A lone tyrosine was the only aromatic residue in the site, on a largely helical surface of alanines, methionines and branched aliphatic side chains interspersed with acidic ones. The target was a DUF6900 domain-containing protein from Rhodobacterales, and its partner an 84-residue minibinder.

Target sequence: MTQQQLTTIAQRHTGFDTLETQNSDHLDFGDIAVWQLEAALKDAYDLGRQKAETNSMAGLYEQAADLMAAMAGEIEAAADAARNGEANLAIGTAVPCEEGIQRVLKLIQAAALLRPKV

Starting binder: MSLSSSSLRRLRRSAEKLVEIAKASGNPAATAAVRAYERAEKASEDDDEKDEADRDERRDFLLAVADLVIILIRLIRRARDDDD

Folding the sequences together gives this model.
């Protein structure tokens, strides 16, 4: 994955088709201009920064939203079971969501701790 | 609803079904949770994706849905037995 992404960046900005050693001087060595090198380095930096954002504040809220959407579906199913007189099913479907709610609250708290204080 | 996250749009659609259940219950705490949800939802519709205020409004929206879930779980567990 990361090697393929680096190869793609090199292909986009330089004359190299691969970053693997081909054991040939004219294939492994080549001239690049400083602006080609700078563009390749900026692309690699931006890709690394995007990967680091997976644990950002927004990402934690999105994880919480996904968990809550799943629990909302379970609660709807539990309410339907209750309407049908299936009390044991309704409770068995709804009660596990209590743990899920605690996980959501922890994600929200974690996101609050990451808020910049500058 | 903002287009900042497909997860939030999906959650809003699911939460509207929980609102209907909560309103049908007649329970005062569930009604209060519905009103808090509606206020938070209205606030989230004006969000810019990058503003600090957007993050506070998303947090408040998530907490309002969490309150709905909590109240509905309690109602399901305690069905008609609160008055025993």
């Amino acid at each position: 994955m990361t090697q393929q992404q680096l190869t793609t960046i090199a292909q986009r900005h330089t004359g190299f088709d691969t970053l693997e050693t081909q054991n040939s001087d004219h294939l492994d060595f080549g001239d690049i201009a400083v602006w080609q090198l700078e563009a390749a380095l900026k692309d690699a930096y931006d890709l690394g920064r995007q990967k680091a954002e997976t644990n950002s504040m927004a990402g934690l809220y999105e994880q919480a939203a996904d968990l809550m959407a799943a629990m909302a579906g379970e609660i709807e199913a539990a309410a339907d079971a209750a309407r049908n007189g299936e009390a044991n099913l309704a409770i068995g479907t709804a009660v596990p969501c209590e743990e899920g709610i605690q996980r959501v609250l922890k994600l929200i708290q974690a996101a609050a701790l990451l808020r910049p204080k500058v | 609803m903002s287009l900042s996250s497909s997860s939030l749009r999906r959650l809003r659609r699911s939460a509207e079904k929980l609102v209907e259940i909560a309103k049908a219950s007649g329970n005062p705490a569930a009604t209060a949770a519905v009103r808090a949800y509606e206020r938070a939802e209205k606030a989230s519709e004006d969000d810019d994706e990058k503003d600090e205020a957007d993050r506070d409004e998303r947090r408040d929206f998530l907490l309002a849905v969490a309150d709905l879930v909590i109240i509905l779980i309690r109602l399901i567990r305690r069905a008609r037995d609160d008055d025993d």

All structures and mutational effects here came from computation, not from experiment.

The binder engaged through helices 1 and 3. Helix 1 laid L11, L18 and I21 along the target from A65 to A79, while its R10 and K17 paired with target D66 and E76. Helix 3 supplied a hydrophobic stripe from L62 to I76, bracketed by salt bridges to target R115 and E98. A script chose the mutations, and each candidate was built on the running best and compared with it.

## Candidate 1: S7K and R55E

S7K with R55E was predicted to destabilize the complex severely. Binder S7 had hydrogen-bonded to target D66, and R55 had rested against target M57, but the mutant could not be placed reliably. A glutamate in place of arginine may have suited this mostly acidic site poorly, though the two mutations could not be separated.

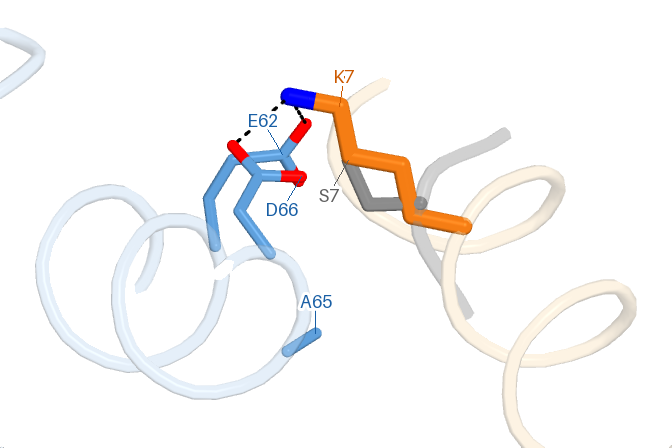
S7K beside target E62, A65 and D66, with the old side chain in gray, the new one in orange and target residues in blue. Each close-up shows one of several predicted models, with close polar atoms joined by dashes; the discussion ignores those that don't recur across predictions.

## Candidate 2: I70L and A79V

I70L with A79V outperformed the starting design in silico. Leucine kept the contact that I70 had made with target I101. Near the end of helix 3, valine reached target A87, where alanine had found no steady partner, and binder A66 also came against target I101. A longer hydrophobic stripe was a plausible explanation, although neither mutation was tested alone. Both were carried forward in the new running best.

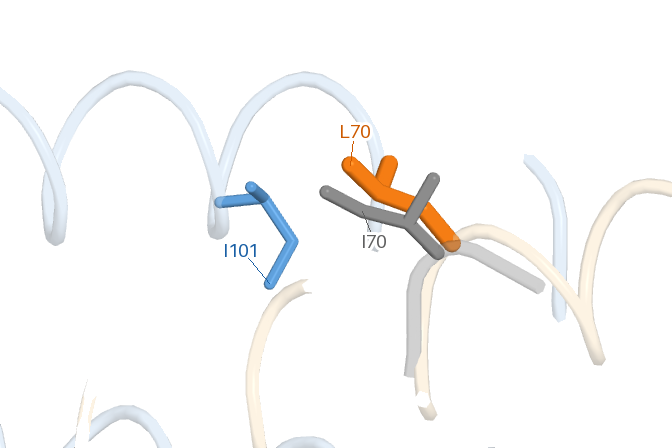
I70L next to target I101.

## Candidate 3: K17V and R77S

Predicted binding was far weaker with K17V and R77S. Binder K17 had lain along target E76, while R77 had touched target V95 and formed a salt bridge with its E98. No dependable pose emerged, perhaps because valine and serine lacked the reach and positive charge that complemented those glutamates.

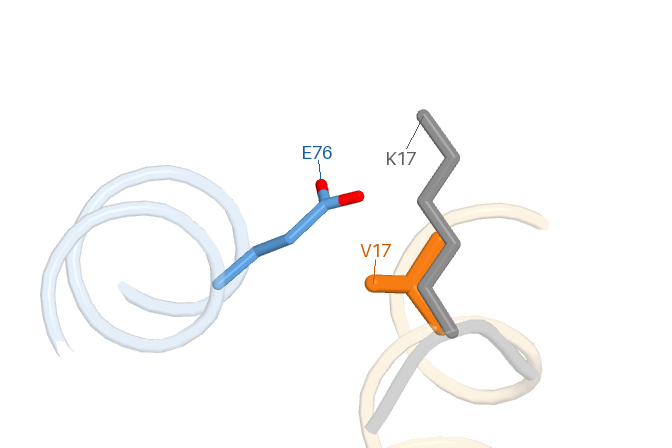
K17V near target E76, with the variant overlaid on the earlier pose.

## Candidate 4: L8E and I21M

The combination of L8E and I21M was predicted to be strongly deleterious. Binder L8 had only grazed target A65, and glutamate made no lasting contact. M21 retained target E76 but gave up target A79, and binder S7 lost its hydrogen bond to target E62. Poorer packing at position 21 or an added acid near the target's own could have been responsible.

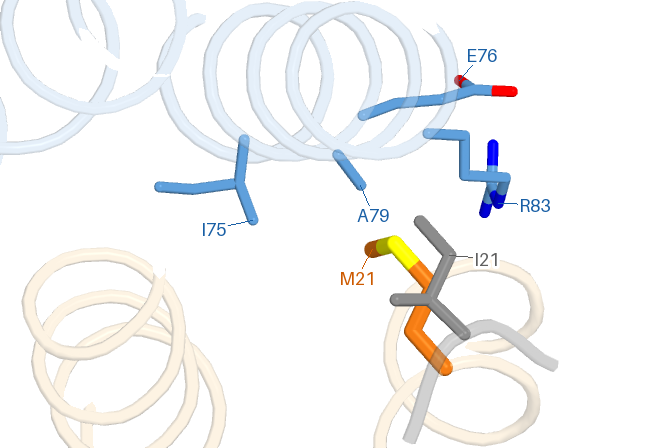
I21M among target I75, E76, A79 and R83.

## Candidate 5: L3I and D54Q

L3I with D54Q was predicted to be neutral. Isoleucine settled against target A58 and E62, where leucine had merely brushed E62, and binder position 54 stayed out of contact. Elsewhere, binder S7, R58 and A66 lost contacts with target E62, Y61 and I101, respectively, which may have offset the gain. Neither mutation was kept.

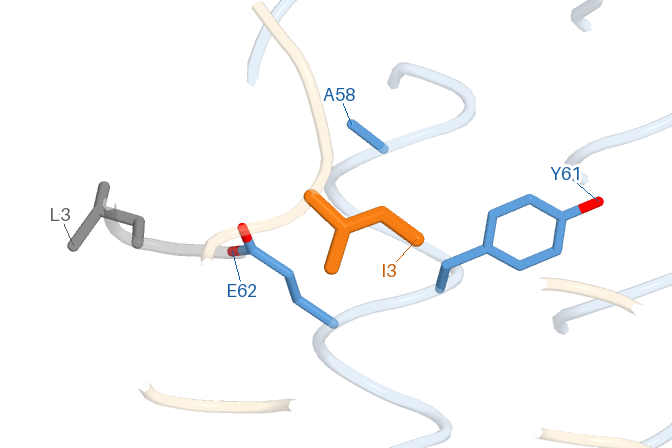
L3I by target A58, Y61 and E62, with the old binder superposed on the new pose.

## Candidate 6: I21H and V69M

I21H and V69M left predicted binding about the same and were not retained. Histidine held on to target A79 but not E76. Methionine added target M68 and M71 to the I75 and I101 that valine had touched. Binder I76 gained target A79, but binder A66 lost target M68 and I101, so the packing seemed redistributed more than improved.

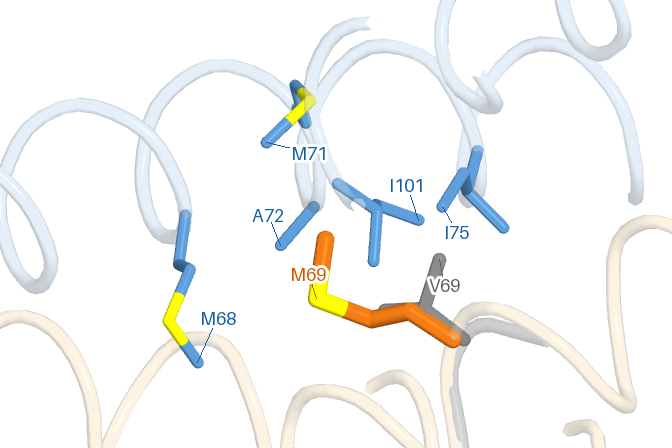
V69M amid target M68, M71, A72, I75 and I101.

## Candidate 7: D54Y and V69T

D54Y with V69T performed on a par with the running best in silico, and did not replace it. Binder position 54 again made no steady contact, even as tyrosine. Threonine kept target I101 while losing target I75. Its valine-like shape may explain why a hydroxyl was tolerated within the hydrophobic stripe.

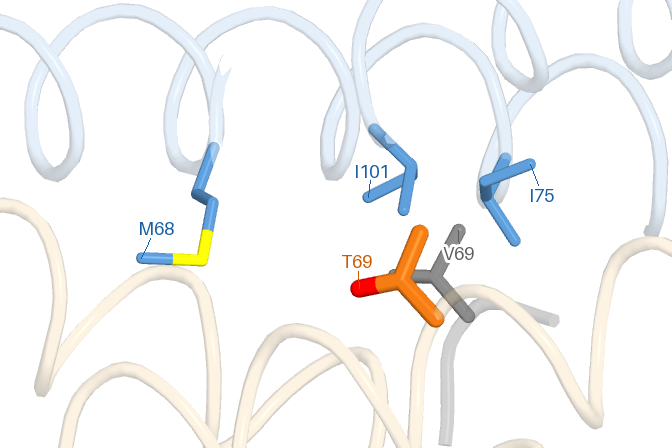
V69T with target M68, I75 and I101.

## Candidate 8: A66K and I76T

A66K with I76T was predicted to destabilize the complex greatly. Binder A66 had sat against target M68 and I101, and I76 had occupied a patch formed by target A78, A90, I91 and A94. The mutant's placement was too uncertain to read. Lysine probably brought bulk and charge into a tight nonpolar space, while threonine would have offered the alanine-rich patch less hydrocarbon.

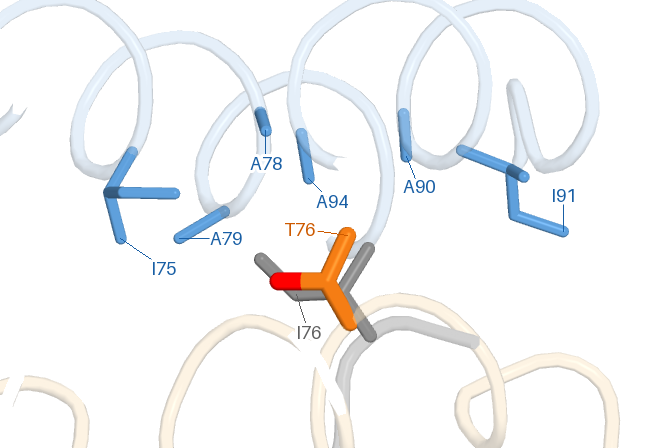
I76T by target A78, A90, I91 and A94, with the variant overlaid on the earlier pose.

## Candidate 9: L11D and L18K

The L11D and L18K pair underperformed by a wide margin in silico. Binder L11 had covered target A65, M68 and A69, and L18 had covered target A72 and I75. No credible docked arrangement remained. Burying charges on these nonpolar surfaces would strip away their water without supplying a countercharge, a likely reason for the loss.

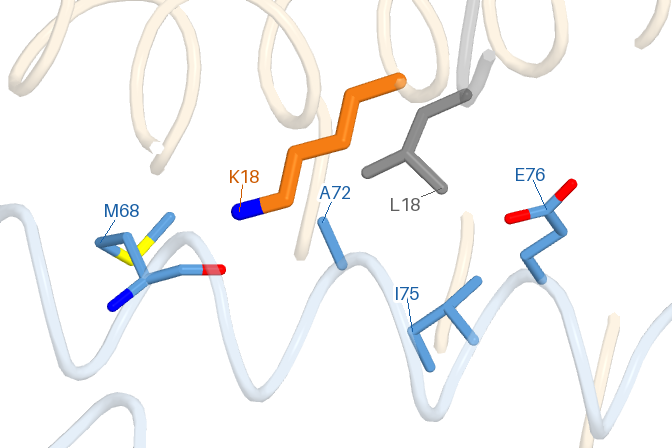
L18K near target M68, A72, I75 and E76, with the variant placed on the earlier pose.

## Candidate 10: S4A and R10M

S4A with R10M made predicted binding much weaker. Binder S4 had made backbone and side-chain hydrogen bonds with target E62, and R10 a salt bridge with target D66. The mutant gave no trustworthy pose. Its nonpolar replacements lacked the hydroxyl and the charge, suggesting that this acidic stretch needed polar partners.

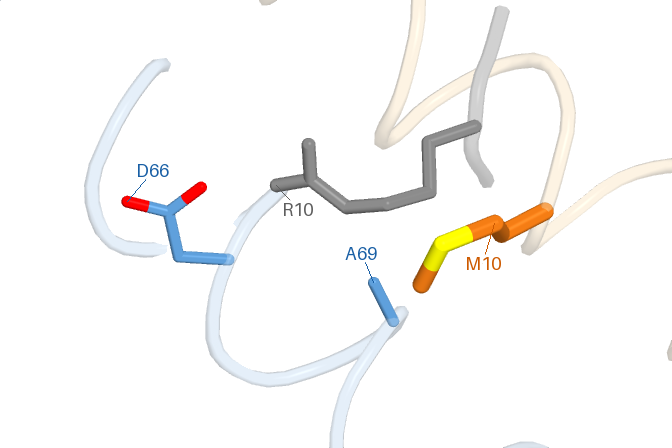
R10M beside target D66 and A69.

## Candidate 11: L11H and K17D

L11H together with K17D was predicted to be highly deleterious. The binding mode became uncertain, leaving only the old contacts to go on. Histidine put a polar ring where leucine had fitted target A65, M68 and A69, and aspartate put a negative charge where lysine had met target E76. Either mismatch could have unseated helix 1.

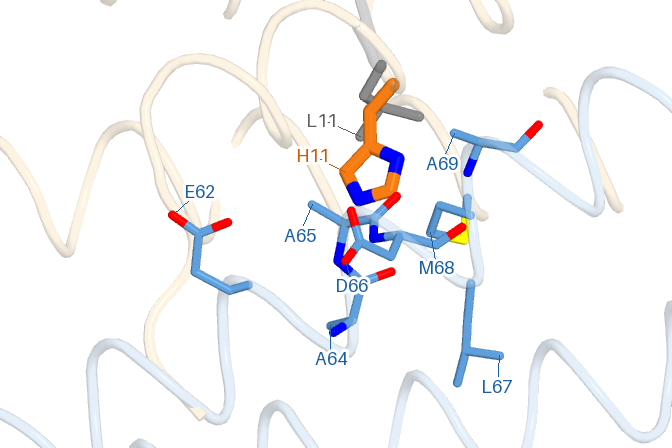
L11H over target A65, M68, A69 and their neighbors, with the variant superposed on the earlier pose.

## Candidate 12: M1S and I73V

M1S with I73V was predicted to stabilize the complex. Serine gave up the terminal methionine's contact with target A58. Valine kept target A94 and E98 but no longer reached its I75 or C97. Binder L70 gained target E98, while binder A66 and V69 lost target M68 and I75, respectively. These changes, mostly losses, did not explain the improvement, though a smaller residue 73 may have let helix 3 sit more comfortably. Both mutations joined I70L and A79V in the running best.

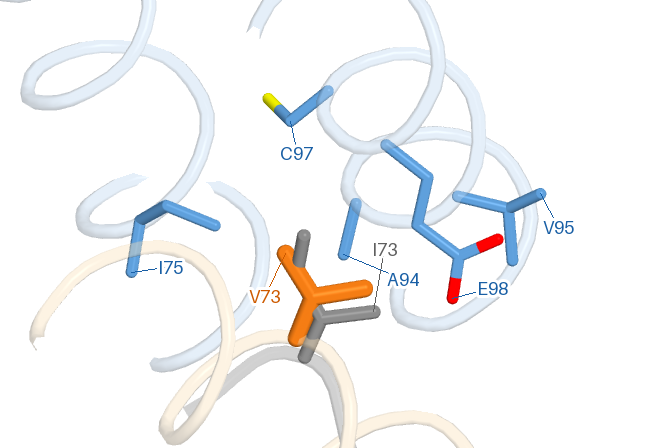
I73V among target I75, A94, V95, C97 and E98.

## Candidate 13: E52Q and V79P

E52Q with V79P underperformed the running best in silico. Binder E52 had only skimmed target R115, and glutamine made no steady contact. Proline lost valine's hold on target A87 and I91, while binder R80 left target I91 and S7 lost its hydrogen bond to target E62. Lacking a backbone amide hydrogen, proline may have frayed the end of helix 3, although E52Q could also have contributed.

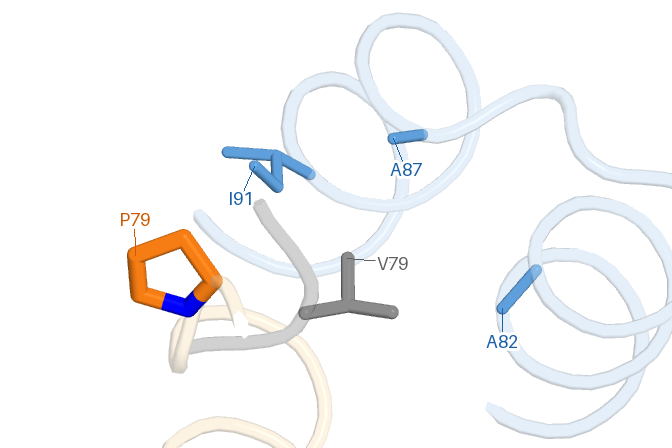
V79P near target A82, A87 and I91.

## Candidate 14: S7K and L62Q

Predicted binding was far weaker for S7K with L62Q. Lysine exchanged serine's hydrogen bonds to target E62 and D66 for a salt bridge to D66, still touching E62. Binder L62 had nestled among target Y61, A65, M68 and I108, whereas glutamine kept only the M68 packing and hydrogen-bonded to the Y61 backbone. Binder R59 gained target Y61, but L11, R55 and A66 lost target A69, M57 and I101, respectively. The new polar bonds apparently did not repay the lost packing, though S7K, present in candidate 1 too, might have shared the blame.

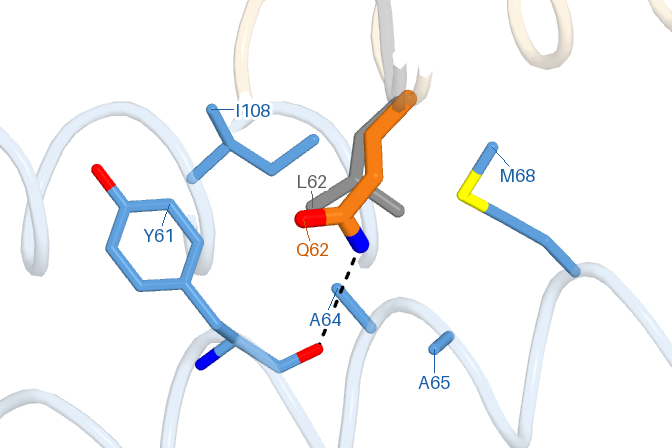
L62Q surrounded by target Y61, A64, A65, M68 and I108.

## Candidate 15: R55K and I76V

R55K with I76V was predicted to be strongly destabilizing. Lysine still touched target M57, and valine still met target A78, A90 and A94. Nearby, binder V73 traded target A94 for I75, V69 gained target M71, and A66 lost target I101. The contacts did not account for so large an effect. As in candidate 8, a shorter residue 76 may have underfilled the alanine patch, but arginine at 55 could equally have mattered.

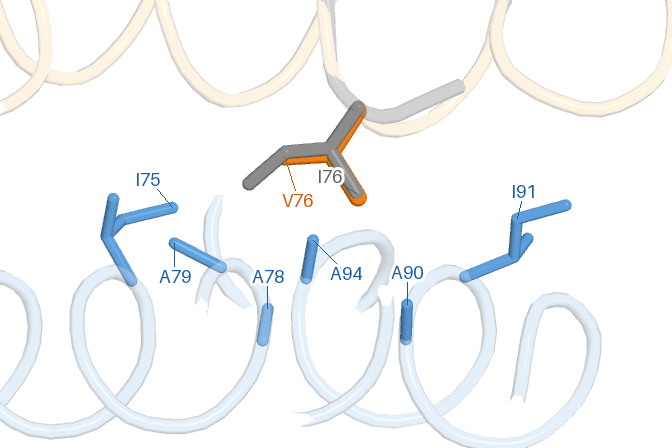
I76V facing target A78, A90, I91 and A94.

## Candidate 16: K17R and R59I

K17R and R59I were together predicted to be deleterious. Arginine at 17 preserved the packing and salt bridge with target E76, while isoleucine at 59 contacted target Y61 instead of I108. Binder S4 gained a backbone hydrogen bond with target E62 and V69 regained target I75, but S7, L11 and S14 lost packing with target E62, A65 and A69, respectively. The changed partner at 59 and a looser helix 1 were both possible causes.

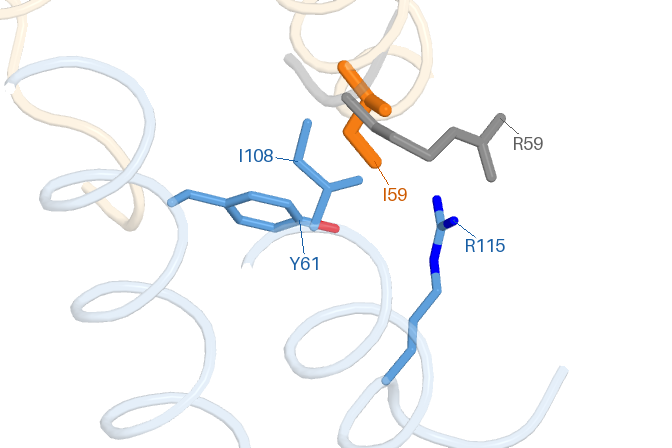
R59I with target Y61, I108 and R115.

## Candidate 17: L62M and A66F

L62M with A66F underperformed heavily in silico. Binder L62 had fitted among target Y61, A65, M68 and I108, with A66 one turn along against target I101. The mutant had no well-defined pose. A phenyl ring was probably too large for alanine's space, as lysine may have been, although methionine might also have fitted less well than leucine.

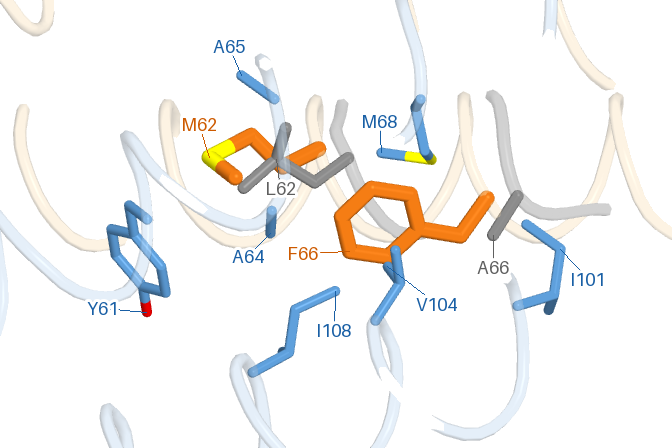
L62M and A66F by target Y61, M68, I101 and I108, with the variant overlaid on the earlier pose.

## Candidate 18: D56S and R58M

The net effect of D56S and R58M was predicted to be neutral, and the running best stood. Serine reduced the salt bridge with target R115 to a glancing contact, while methionine lay more fully against target Y61 than arginine had. Binder S7 lost its hydrogen bond to target E62. Either the salt bridge contributed little or the added tyrosine packing compensated.

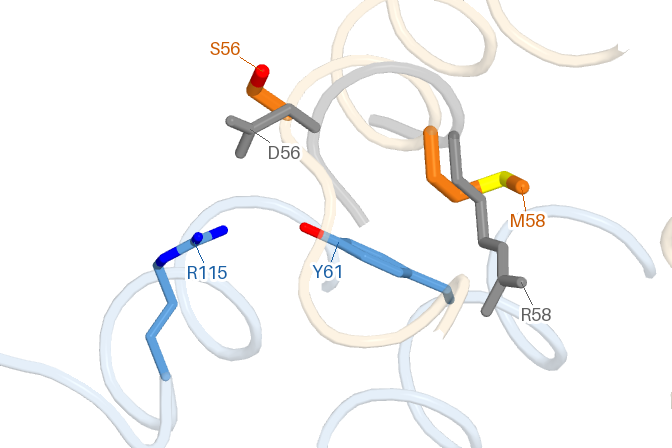
R58M and D56S beside target Y61 and R115.

## Candidate 19: R10K and R59I

R10K with R59I gave weaker predicted binding. Lysine maintained the salt bridge to target D66 and also touched target A69, while position 59 again switched from target I108 to Y61. Binder S4 gained a hydrogen bond to target E62 and A66 regained target M68, but S7 lost packing with target E62, and L11 with target A65 and A69. The resemblance to candidate 16 pointed toward R59I, though it was never tested alone.

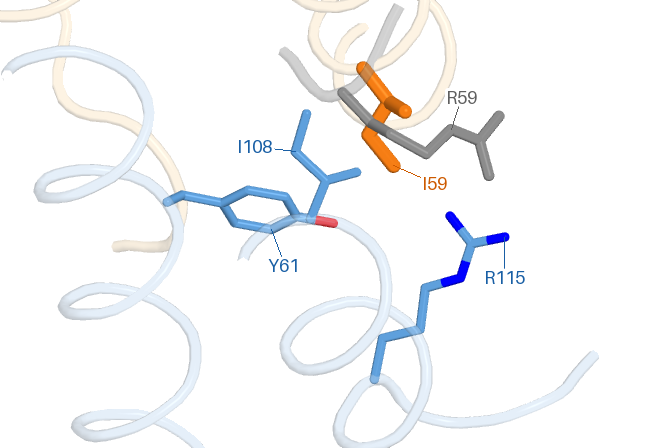
R59I near target Y61, I108 and R115.

## The final design

Candidate 12 was the overall best. Carrying M1S, I70L, I73V and A79V, it far outperformed the starting design in silico.

Final binder: SSLSSSSLRRLRRSAEKLVEIAKASGNPAATAAVRAYERAEKASEDDDEKDEADRDERRDFLLAVADLVLILVRLIRRVRDDDD

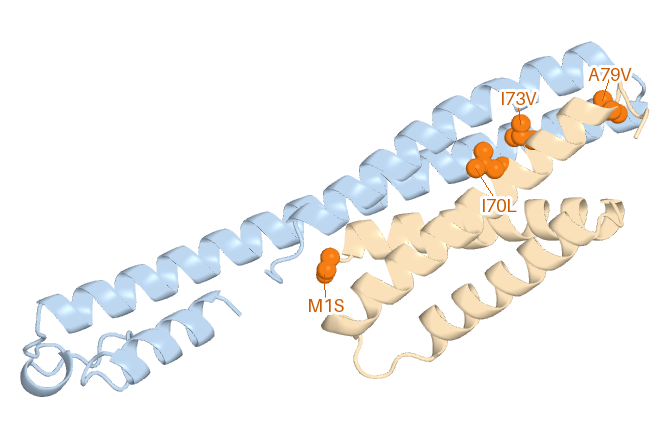
The final complex, with the target in pale blue, the binder in pale orange and side chains that differ from the start as orange spheres.

## What the target wanted

The predictions favored an aliphatic core flanked by polar partners, though paired mutations left each positional preference an inference. The core comprised binder L11 and L18 over the target's A65 to I75 stretch, L62 among target Y61, M68 and I108, and I76 on the patch around target A90. Alanine was preferred at binder 66, and the best combination had leucine at 70 and valine at 73 and 79.

Around that core, the predictions favored serines at binder 4 and 7 near target E62, and basic residues at 10, 17 and 77 opposite target D66, E76 and E98. Arginines at binder 55 and 59, against target M57 and I108, were best left in place. Binder positions 3, 54, 56, 58 and 69 appeared more forgiving. The changes to avoid were charge or polarity at 11, 18 and 62, bulk at 66, a shorter side chain at 76, proline at 79, and acids facing the target's own.